# Side-chain replacements in a minibinder against CheD

The target is the probable chemoreceptor glutamine deamidase CheD from Haloarculaceae.

Target sequence: MAALPAESDTSERIKVSIADYAVAEAGTISTSGLGSCLGLAIYDPEAGVSALVHPMLPRRDGNDDRPPERFVDSGIDVVVDALLEHGASKASLRAKIAGGAAVVDFGSDDGDSIGDRNIEVAREELSDRGIELVGEEVGGDCGRTVKVDAATGDVNVSRTDGEETTL

Starting binder sequence: SRAAREREIERRLRELIAKFGKPPERIAQRSYRILRDLPGPRSERAMLRVLKRFFERDEAQVIVSEAMAAVQELRAQ

Every structure and change in binding described here is a computational prediction rather than an experimental observation.

## Round 1: Glu66Lys and Ala70Met

The starting design is our first parent, and both replacements fall in its helix 4. Glu66 lies against target Ile18, Leu34 and Cys37 and hydrogen bonds to target His54, while Ala70 just grazes target Gly33.

The pair seems to diminish predicted affinity sharply. The binder can no longer be placed reliably, so there are no new contacts to read. Reversing a charge in this close-fitting site is a plausible cause, but the bulkier methionine could also be responsible.

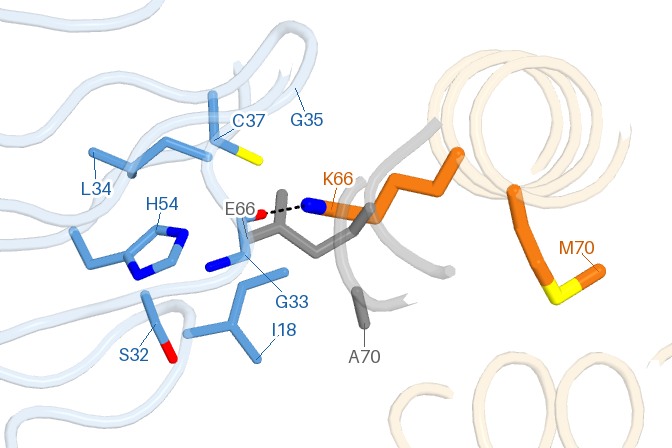
Glu66Lys and Ala70Met near target Ile18, Gly33, Cys37 and His54, with old side chains in gray, new ones in orange and target residues in blue. These views use one predicted model apiece and draw its polar contacts as dashes; a bond that most other predictions lack is treated as absent in the text.

## Round 2: Arg12Leu and Phe20His

In binder helix 1, Arg12 brushes target Ser32 and Gly33, and Phe20 rests on target Met56 and Arg70.

Relative to the parent, these replacements are predicted to disfavor complex formation. Leu12 makes no lasting contact, while His20 keeps the phenylalanine's partners and adds a hydrogen bond to target Arg70. A polar ring may suit the neighboring methionine less well, though its effect cannot be separated from that of Leu12.

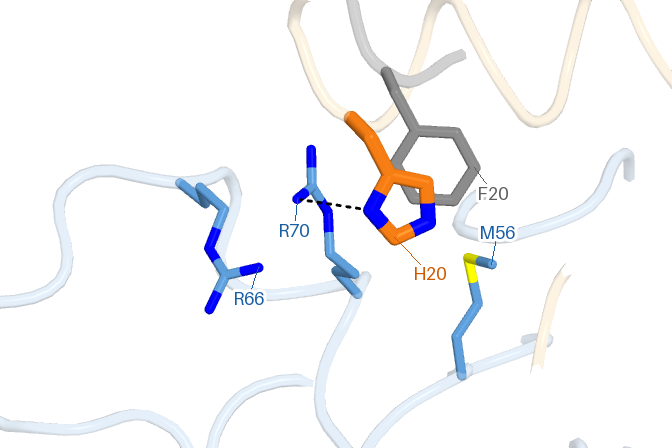
Phe20His beside target Met56, Arg66 and Arg70.

## Round 3: Leu16Met and Lys19Ser

Both of these helix 1 residues touch target Ile18. Binder Lys19 also forms a salt bridge with target Asp20 and a backbone hydrogen bond to target Arg70.

When the two replacements are introduced, the modelled complex is about as tight as before, and the parent stays. Met16 still meets target Ile18, but Ser19 only skims target Arg70. The salt bridge appears dispensable here, unless other changes offset its loss.

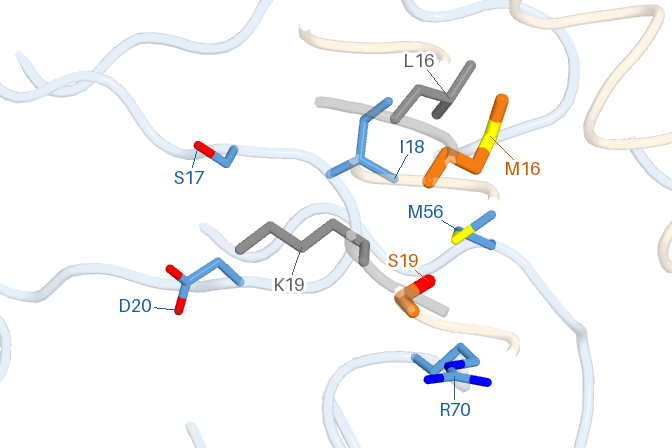
Leu16Met and Lys19Ser with target Ile18, Asp20 and Arg70.

## Round 4: Ser65Tyr and Glu73Leu

These helix 4 residues both hydrogen bond to the target's backbone, Ser65 at target Ser36 and Glu73 at target Gly33.

Together the replacements seem to lower computed affinity. Tyr65 spreads over target Ser36, Ala102, Val103, Val104 and Phe106, bonding to the Val104 backbone, and Leu73 meets target Thr160. Both original hydrogen bonds are gone, and the added packing perhaps fails to pay for them.

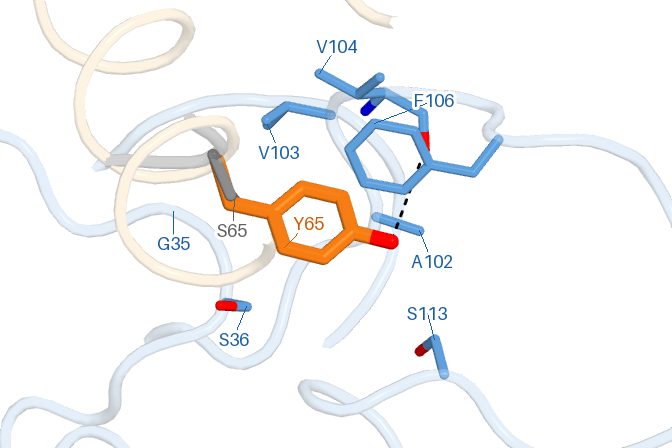
Ser65Tyr among target Ser36, Ala102, Val103, Val104 and Phe106.

## Round 5: Lys19Arg and Gln61Glu

Binder Lys19 pairs with target Asp20 from helix 1, while Gln61 in helix 4 lies across target Phe106 and Ile114.

Compared with the parent, this pair seems to leave predicted complex formation unaffected, and it is not kept. Arg19 preserves the salt bridge and bonds to the backbone of target Ile18 and Ala19, and Glu61 retains the glutamine's neighbors. Each change could be neutral, or a gain at one could mask a loss at the other.

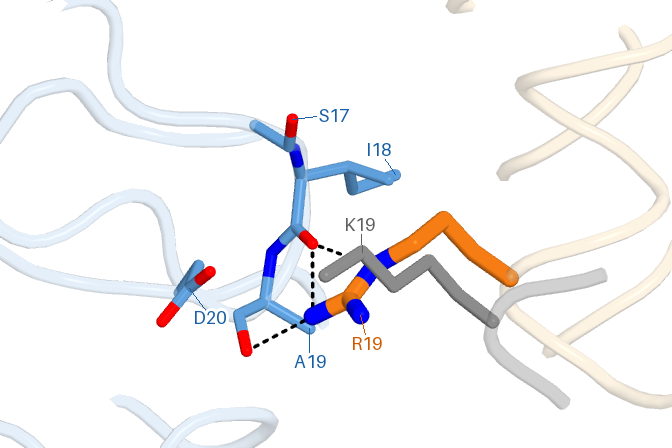
Lys19Arg next to target Ile18, Ala19 and Asp20.

## Round 6: Phe20Val and Glu44His

Phe20 in binder helix 1 leans on target Met56 and Arg70. Glu44 in helix 3 sits against target Val104.

With both replacements in place, the predicted complex is much tighter, and this design becomes the parent. Val20 still touches target Met56, and its backbone hydrogen bonds to target Arg70. His44 stays on target Val104. A smaller nonpolar residue may let helix 1 settle better, and removing a carboxylate from beside a valine may also help, but neither change is tested alone.

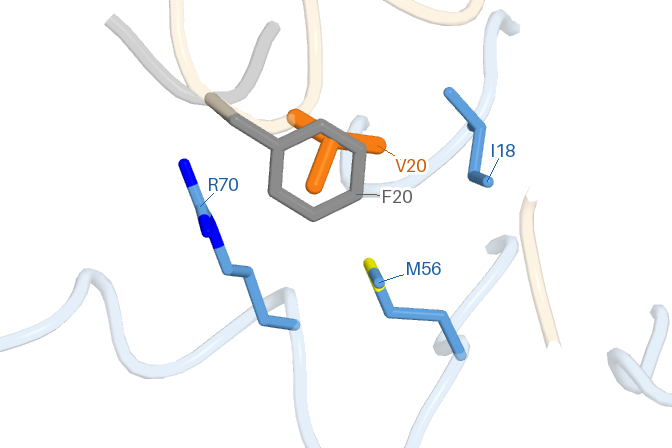
Phe20Val with target Ile18, Met56 and Arg70.

## Round 7: Val64Ala

Val64 projects from binder helix 4 onto the hydrophobic target residues Val104 and Phe106.

Trimming it to alanine seems to reduce modelled affinity greatly. Ala64 scarcely reaches target Val104 and loses Phe106 altogether, and new hydrogen bonds from binder Lys19 and His44 do not make up the difference. The valine's methyl groups probably fill a space against this target loop that alanine leaves empty.

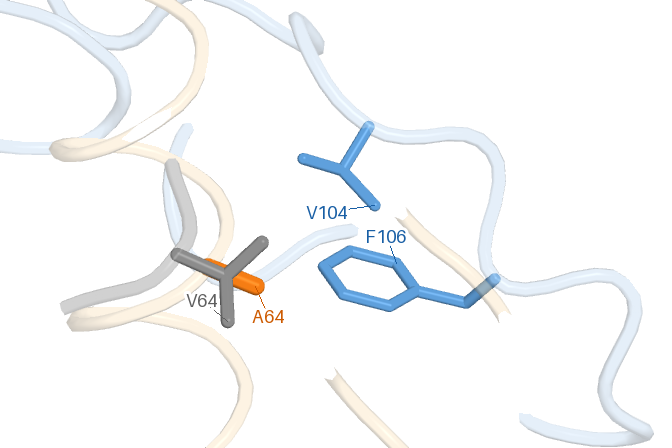
Val64Ala facing target Val104 and Phe106.

## Round 8: Ala69Arg

Ala69 in binder helix 4 sits directly against target Gly33.

Relative to the parent, arginine is predicted to disfavor complex formation strongly. It extends to target Leu34 and Gly143 as well as Gly33, but binder Ser65 loses its bond to the target Ser36 backbone, and binder Glu66 comes off target Ile18. The long side chain likely has too little room and disturbs the seating of the helix.

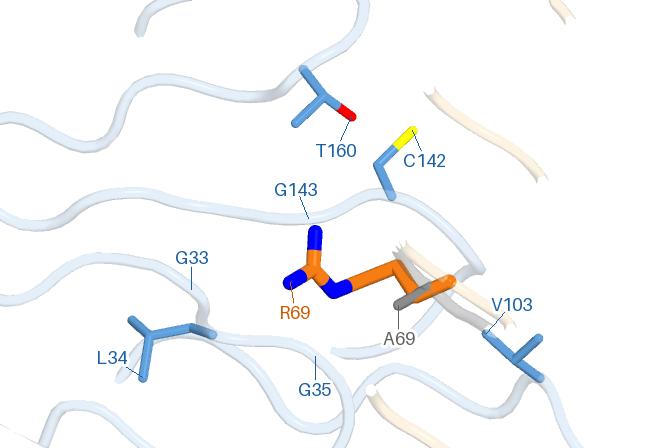
Ala69Arg near target Gly33, Leu34 and Gly143, with the old binder laid onto the new pose.

## Round 9: Val62Leu

Val62, also in helix 4, nestles against target Met56 and Ile114.

When leucine is introduced, the computed complex is much weaker. Leu62 keeps target Met56 but loses Ile114, and in helix 1 binder Leu16 and Lys19 give up contacts with target Ile18 and Asp20, respectively. Both side chains are hydrophobic, so shape is the likely issue: leucine is longer and branches farther from the backbone.

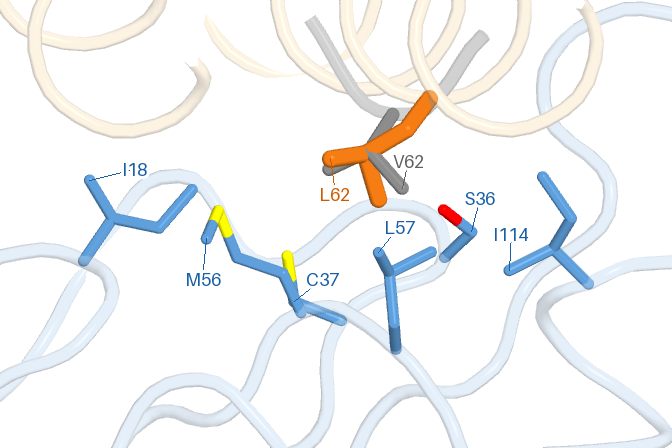
Val62Leu among target Met56, Leu57 and Ile114.

## Round 10: Pro23Thr

Pro23 lies in the binder loop leading into helix 2 and has no persistent contact with the target.

Threonine seems to enhance predicted affinity, and it joins Val20 and His44 in the parent. Thr23 itself only brushes target Arg70. However, binder Pro24 now rests on that arginine and binder Glu25 on target Ile18 and Ala19, while some helix 1 contacts lapse. The benefit looks indirect: releasing proline's backbone constraint may let the start of helix 2 approach the target.

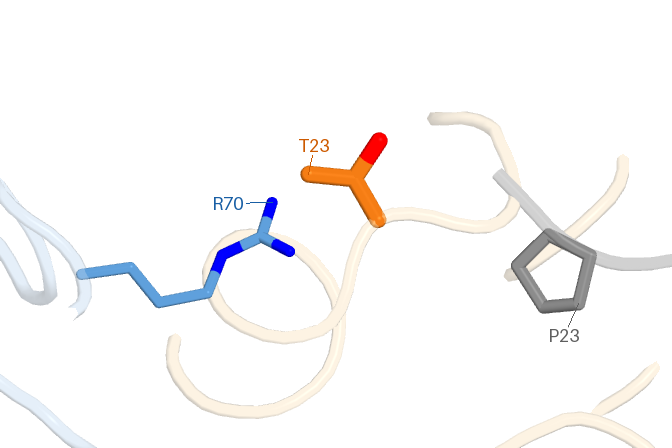
Pro23Thr near target Arg70, with the old binder superposed on the new pose.

## Round 11: Glu66Ser and Glu73Tyr

In this parent, binder Glu66 touches target Ile18, Leu34 and Cys37, and hydrogen bonds to target His54 and the backbone of Gly35, Ser36 and Cys37. Binder Glu73 bonds to target Thr145 and the Gly33 backbone.

Against the parent, the pair seems to leave modelled complex formation unchanged, and it is set aside. Ser66 makes only glancing contacts, and Tyr73 lies on target Ser32. The contacts do not explain why losing so much hydrogen bonding costs so little.

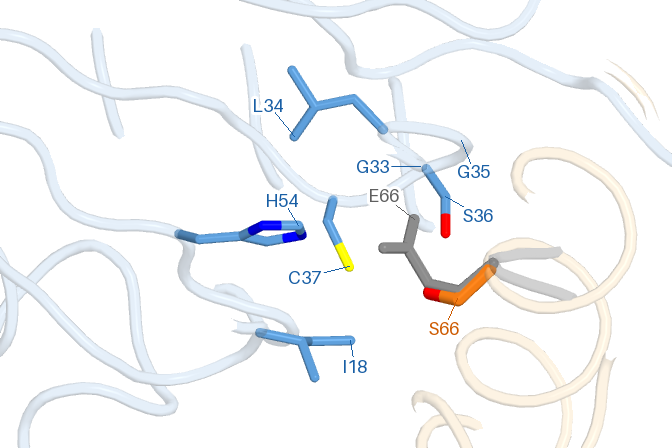
Glu66Ser beside target Ile18, Gly35, Ser36, Cys37 and His54.

## Round 12: Glu73Arg

Here Glu73, the helix 4 partner of target Gly33 and Thr145, is replaced alone.

With arginine introduced, the predicted complex is essentially no different, so the parent stands. Arg73 gives up those hydrogen bonds and rests on target Ser32, as the tyrosine does. Tolerance of a charge reversal suggests that the glutamate's bonds add little net stability.

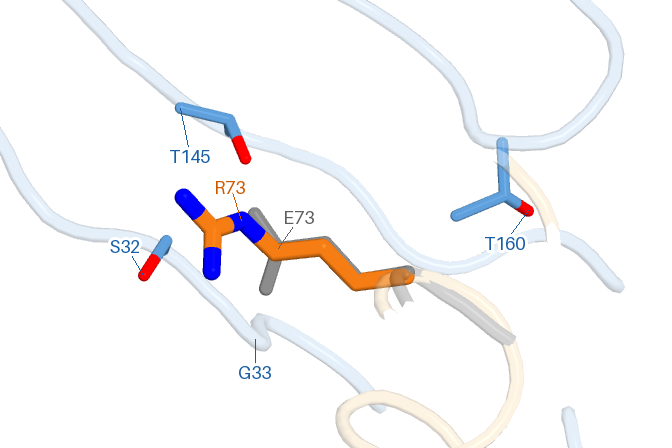
Glu73Arg with target Ser32, Gly33 and Thr145.

## Round 13: Gln29Asn and Gln61Glu

Gln29 in binder helix 2 lightly touches target Ser17 and Ile18, and Gln61 in helix 4 covers target Phe106 and Ile114.

The replacements seem to cut computed affinity substantially. Asn29 has no stable contact, while Glu61 keeps the same partners. Binder Pro24 and Glu25 lose the packing gained in round 10, although binder Lys19 engages target Ile18 and Asp20. This round alone cannot tell us which replacement drives the shift.

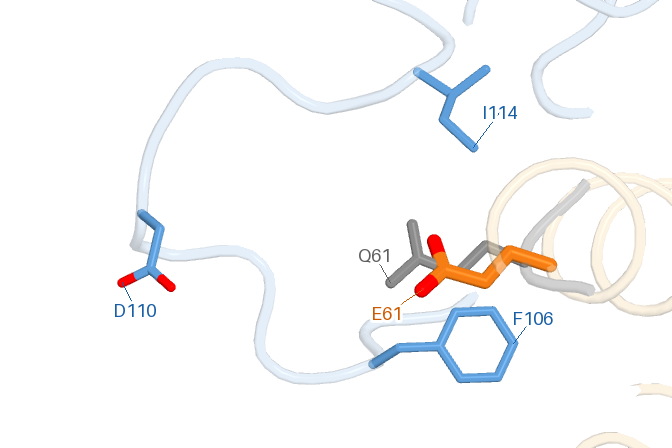
Gln61Glu near target Phe106, Asp110 and Ile114.

## Round 14: Gln61Ile

Binder Gln61 is polar, yet its partners, target Phe106 and Ile114, are hydrophobic.

Relative to the parent, isoleucine is expected to leave complex formation much the same, and it is not adopted. Ile61 touches the same target residues. The position apparently needs no amide, and extra hydrophobicity brings no evident reward.

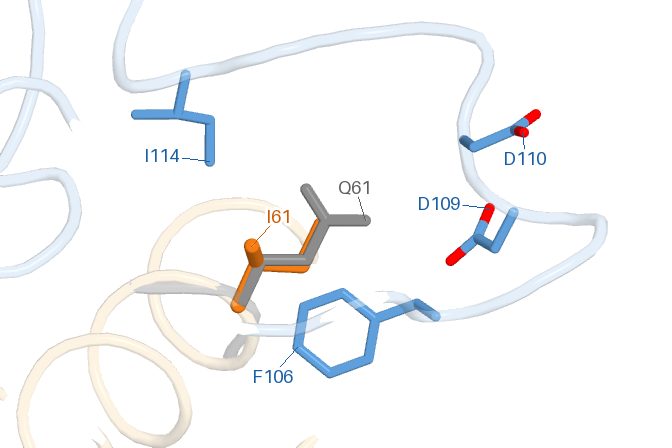
Gln61Ile against target Phe106 and Ile114, with Asp109 and Asp110 nearby.

## Round 15: Gln72His

Near the end of helix 4, Gln72 lies against target Thr160 and hydrogen bonds to it and to the target Gly143 backbone.

When histidine takes its place, the modelled complex is about equally tight, and the parent is retained. His72 still touches target Thr160 but makes neither bond, and binder Ser65 loses a bond to target Ser36. Such polar contacts may be worth little more than the bonds to water they replace.

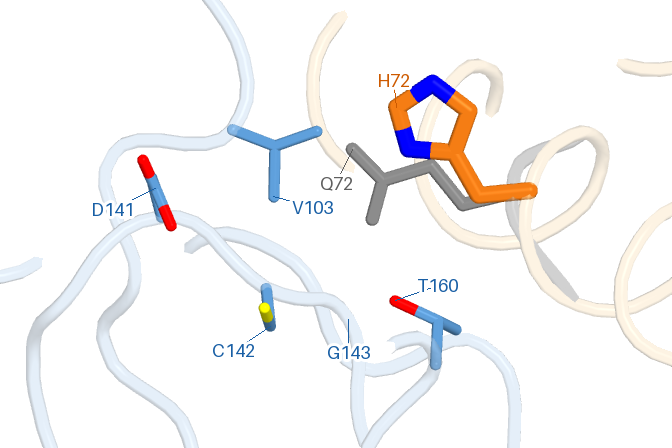
Gln72His beside target Gly143 and Thr160.

## Round 16: Glu59Phe

Glu59, early in binder helix 4, forms a salt bridge with target Arg66.

Phenylalanine seems to leave predicted affinity intact, and it is not carried forward. The ring contacts target Met56, Leu57, Arg70 and Phe71, while binder Glu56 takes over the pairing with target Arg66. The new packing and substitute salt bridge may simply balance what is lost.

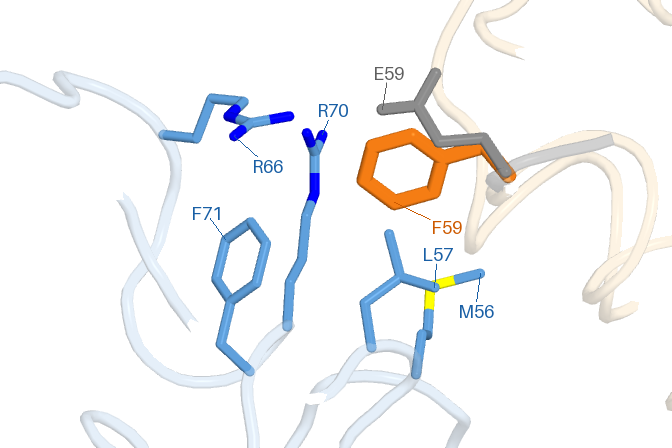
Glu59Phe among target Met56, Leu57, Arg66, Arg70 and Phe71.

## Round 17: Gln61Glu

This time binder Gln61, resting on target Phe106 and Ile114, becomes glutamate with no accompanying change.

Compared with the parent, the replacement is predicted to disfavor complex formation heavily. Glu61 keeps its neighbors, but binder Pro24 and Glu25 again lose their packing, so Gln29Asn is not needed to explain round 13. A carboxylate may be poorly suited to a hydrophobic patch near target Asp110. Any such penalty depends on context, since round 5 tolerates Glu61 alongside Arg19 in a different parent.

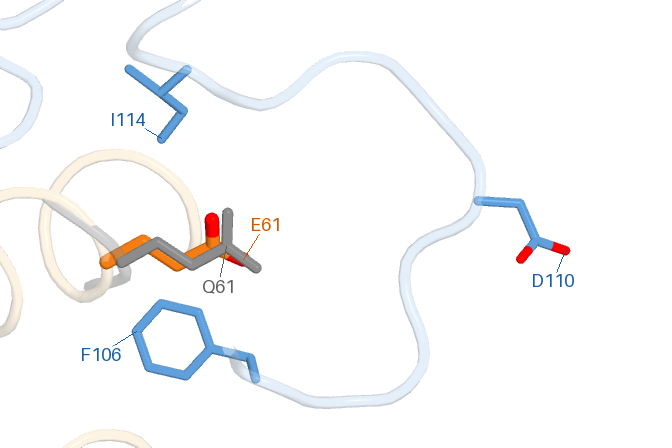
Gln61Glu with target Phe106, Asp110 and Ile114.

## Round 18: Ala70Gln

Ala70 in binder helix 4 makes only slight contact with target Gly33.

When glutamine is introduced, the computed complex is neither clearly tighter nor weaker, and the parent stays. Gln70 skims target Ile18 and Gly33, and binder Gln29 settles against target Ile18. There appears to be room for a longer side chain here, but little for this one to grip.

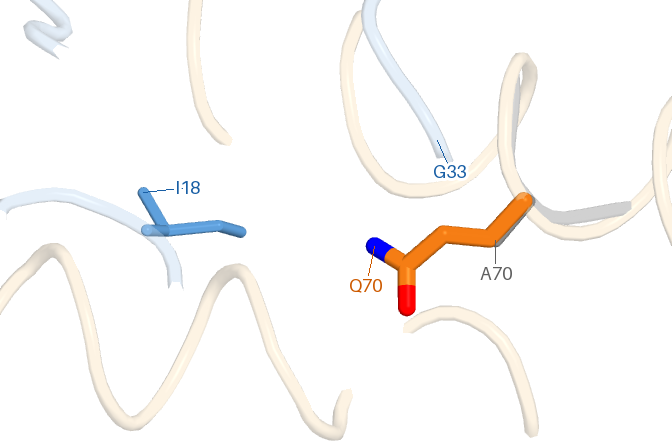
Ala70Gln near target Ile18 and Gly33.

## The design with Phe20Val, Pro23Thr and Glu44His

The best design overall comes from round 10. It carries these three replacements and is predicted to bind far better than the start, with a confidently modelled interface.

Final binder sequence: SRAAREREIERRLRELIAKVGKTPERIAQRSYRILRDLPGPRSHRAMLRVLKRFFERDEAQVIVSEAMAAVQELRAQ

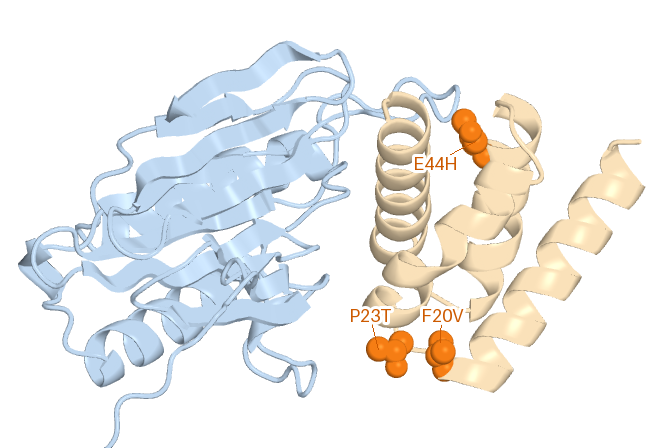
The whole final complex, with the target in pale blue, the binder in pale orange and the side chains that differ from the start as orange spheres.

## What CheD wants from a binder

The predictions favor a closely fitted helix 4. They prefer valine at binder position 62, against target Met56 and Ile114, valine at 64, against target Val104 and Phe106, and a small alanine at 69, against target Gly33. Leucine, alanine and arginine at those respective positions are each very costly. Position 61 does well with uncharged glutamine or isoleucine, and glutamate is best avoided there.

Binder Ser65 and Glu66 supply hydrogen bonds to the target loop around Ser36 and are reasonable to keep, although the evidence comes from paired replacements. Designs containing Tyr65 or Lys66 fare worse, whereas one containing Ser66 holds level. Binder positions 59, 70, 72 and 73 each accept the single replacement tried.

The predicted gains come from outside helix 4: a small hydrophobic Val20 by target Met56, together with His44 on target Val104, and then threonine in place of proline at 23, with binder Pro24 and Glu25 meeting target Arg70, Ile18 and Ala19. Overall, the predictions favor side chains that preserve this fit over larger ones that merely touch more of the target.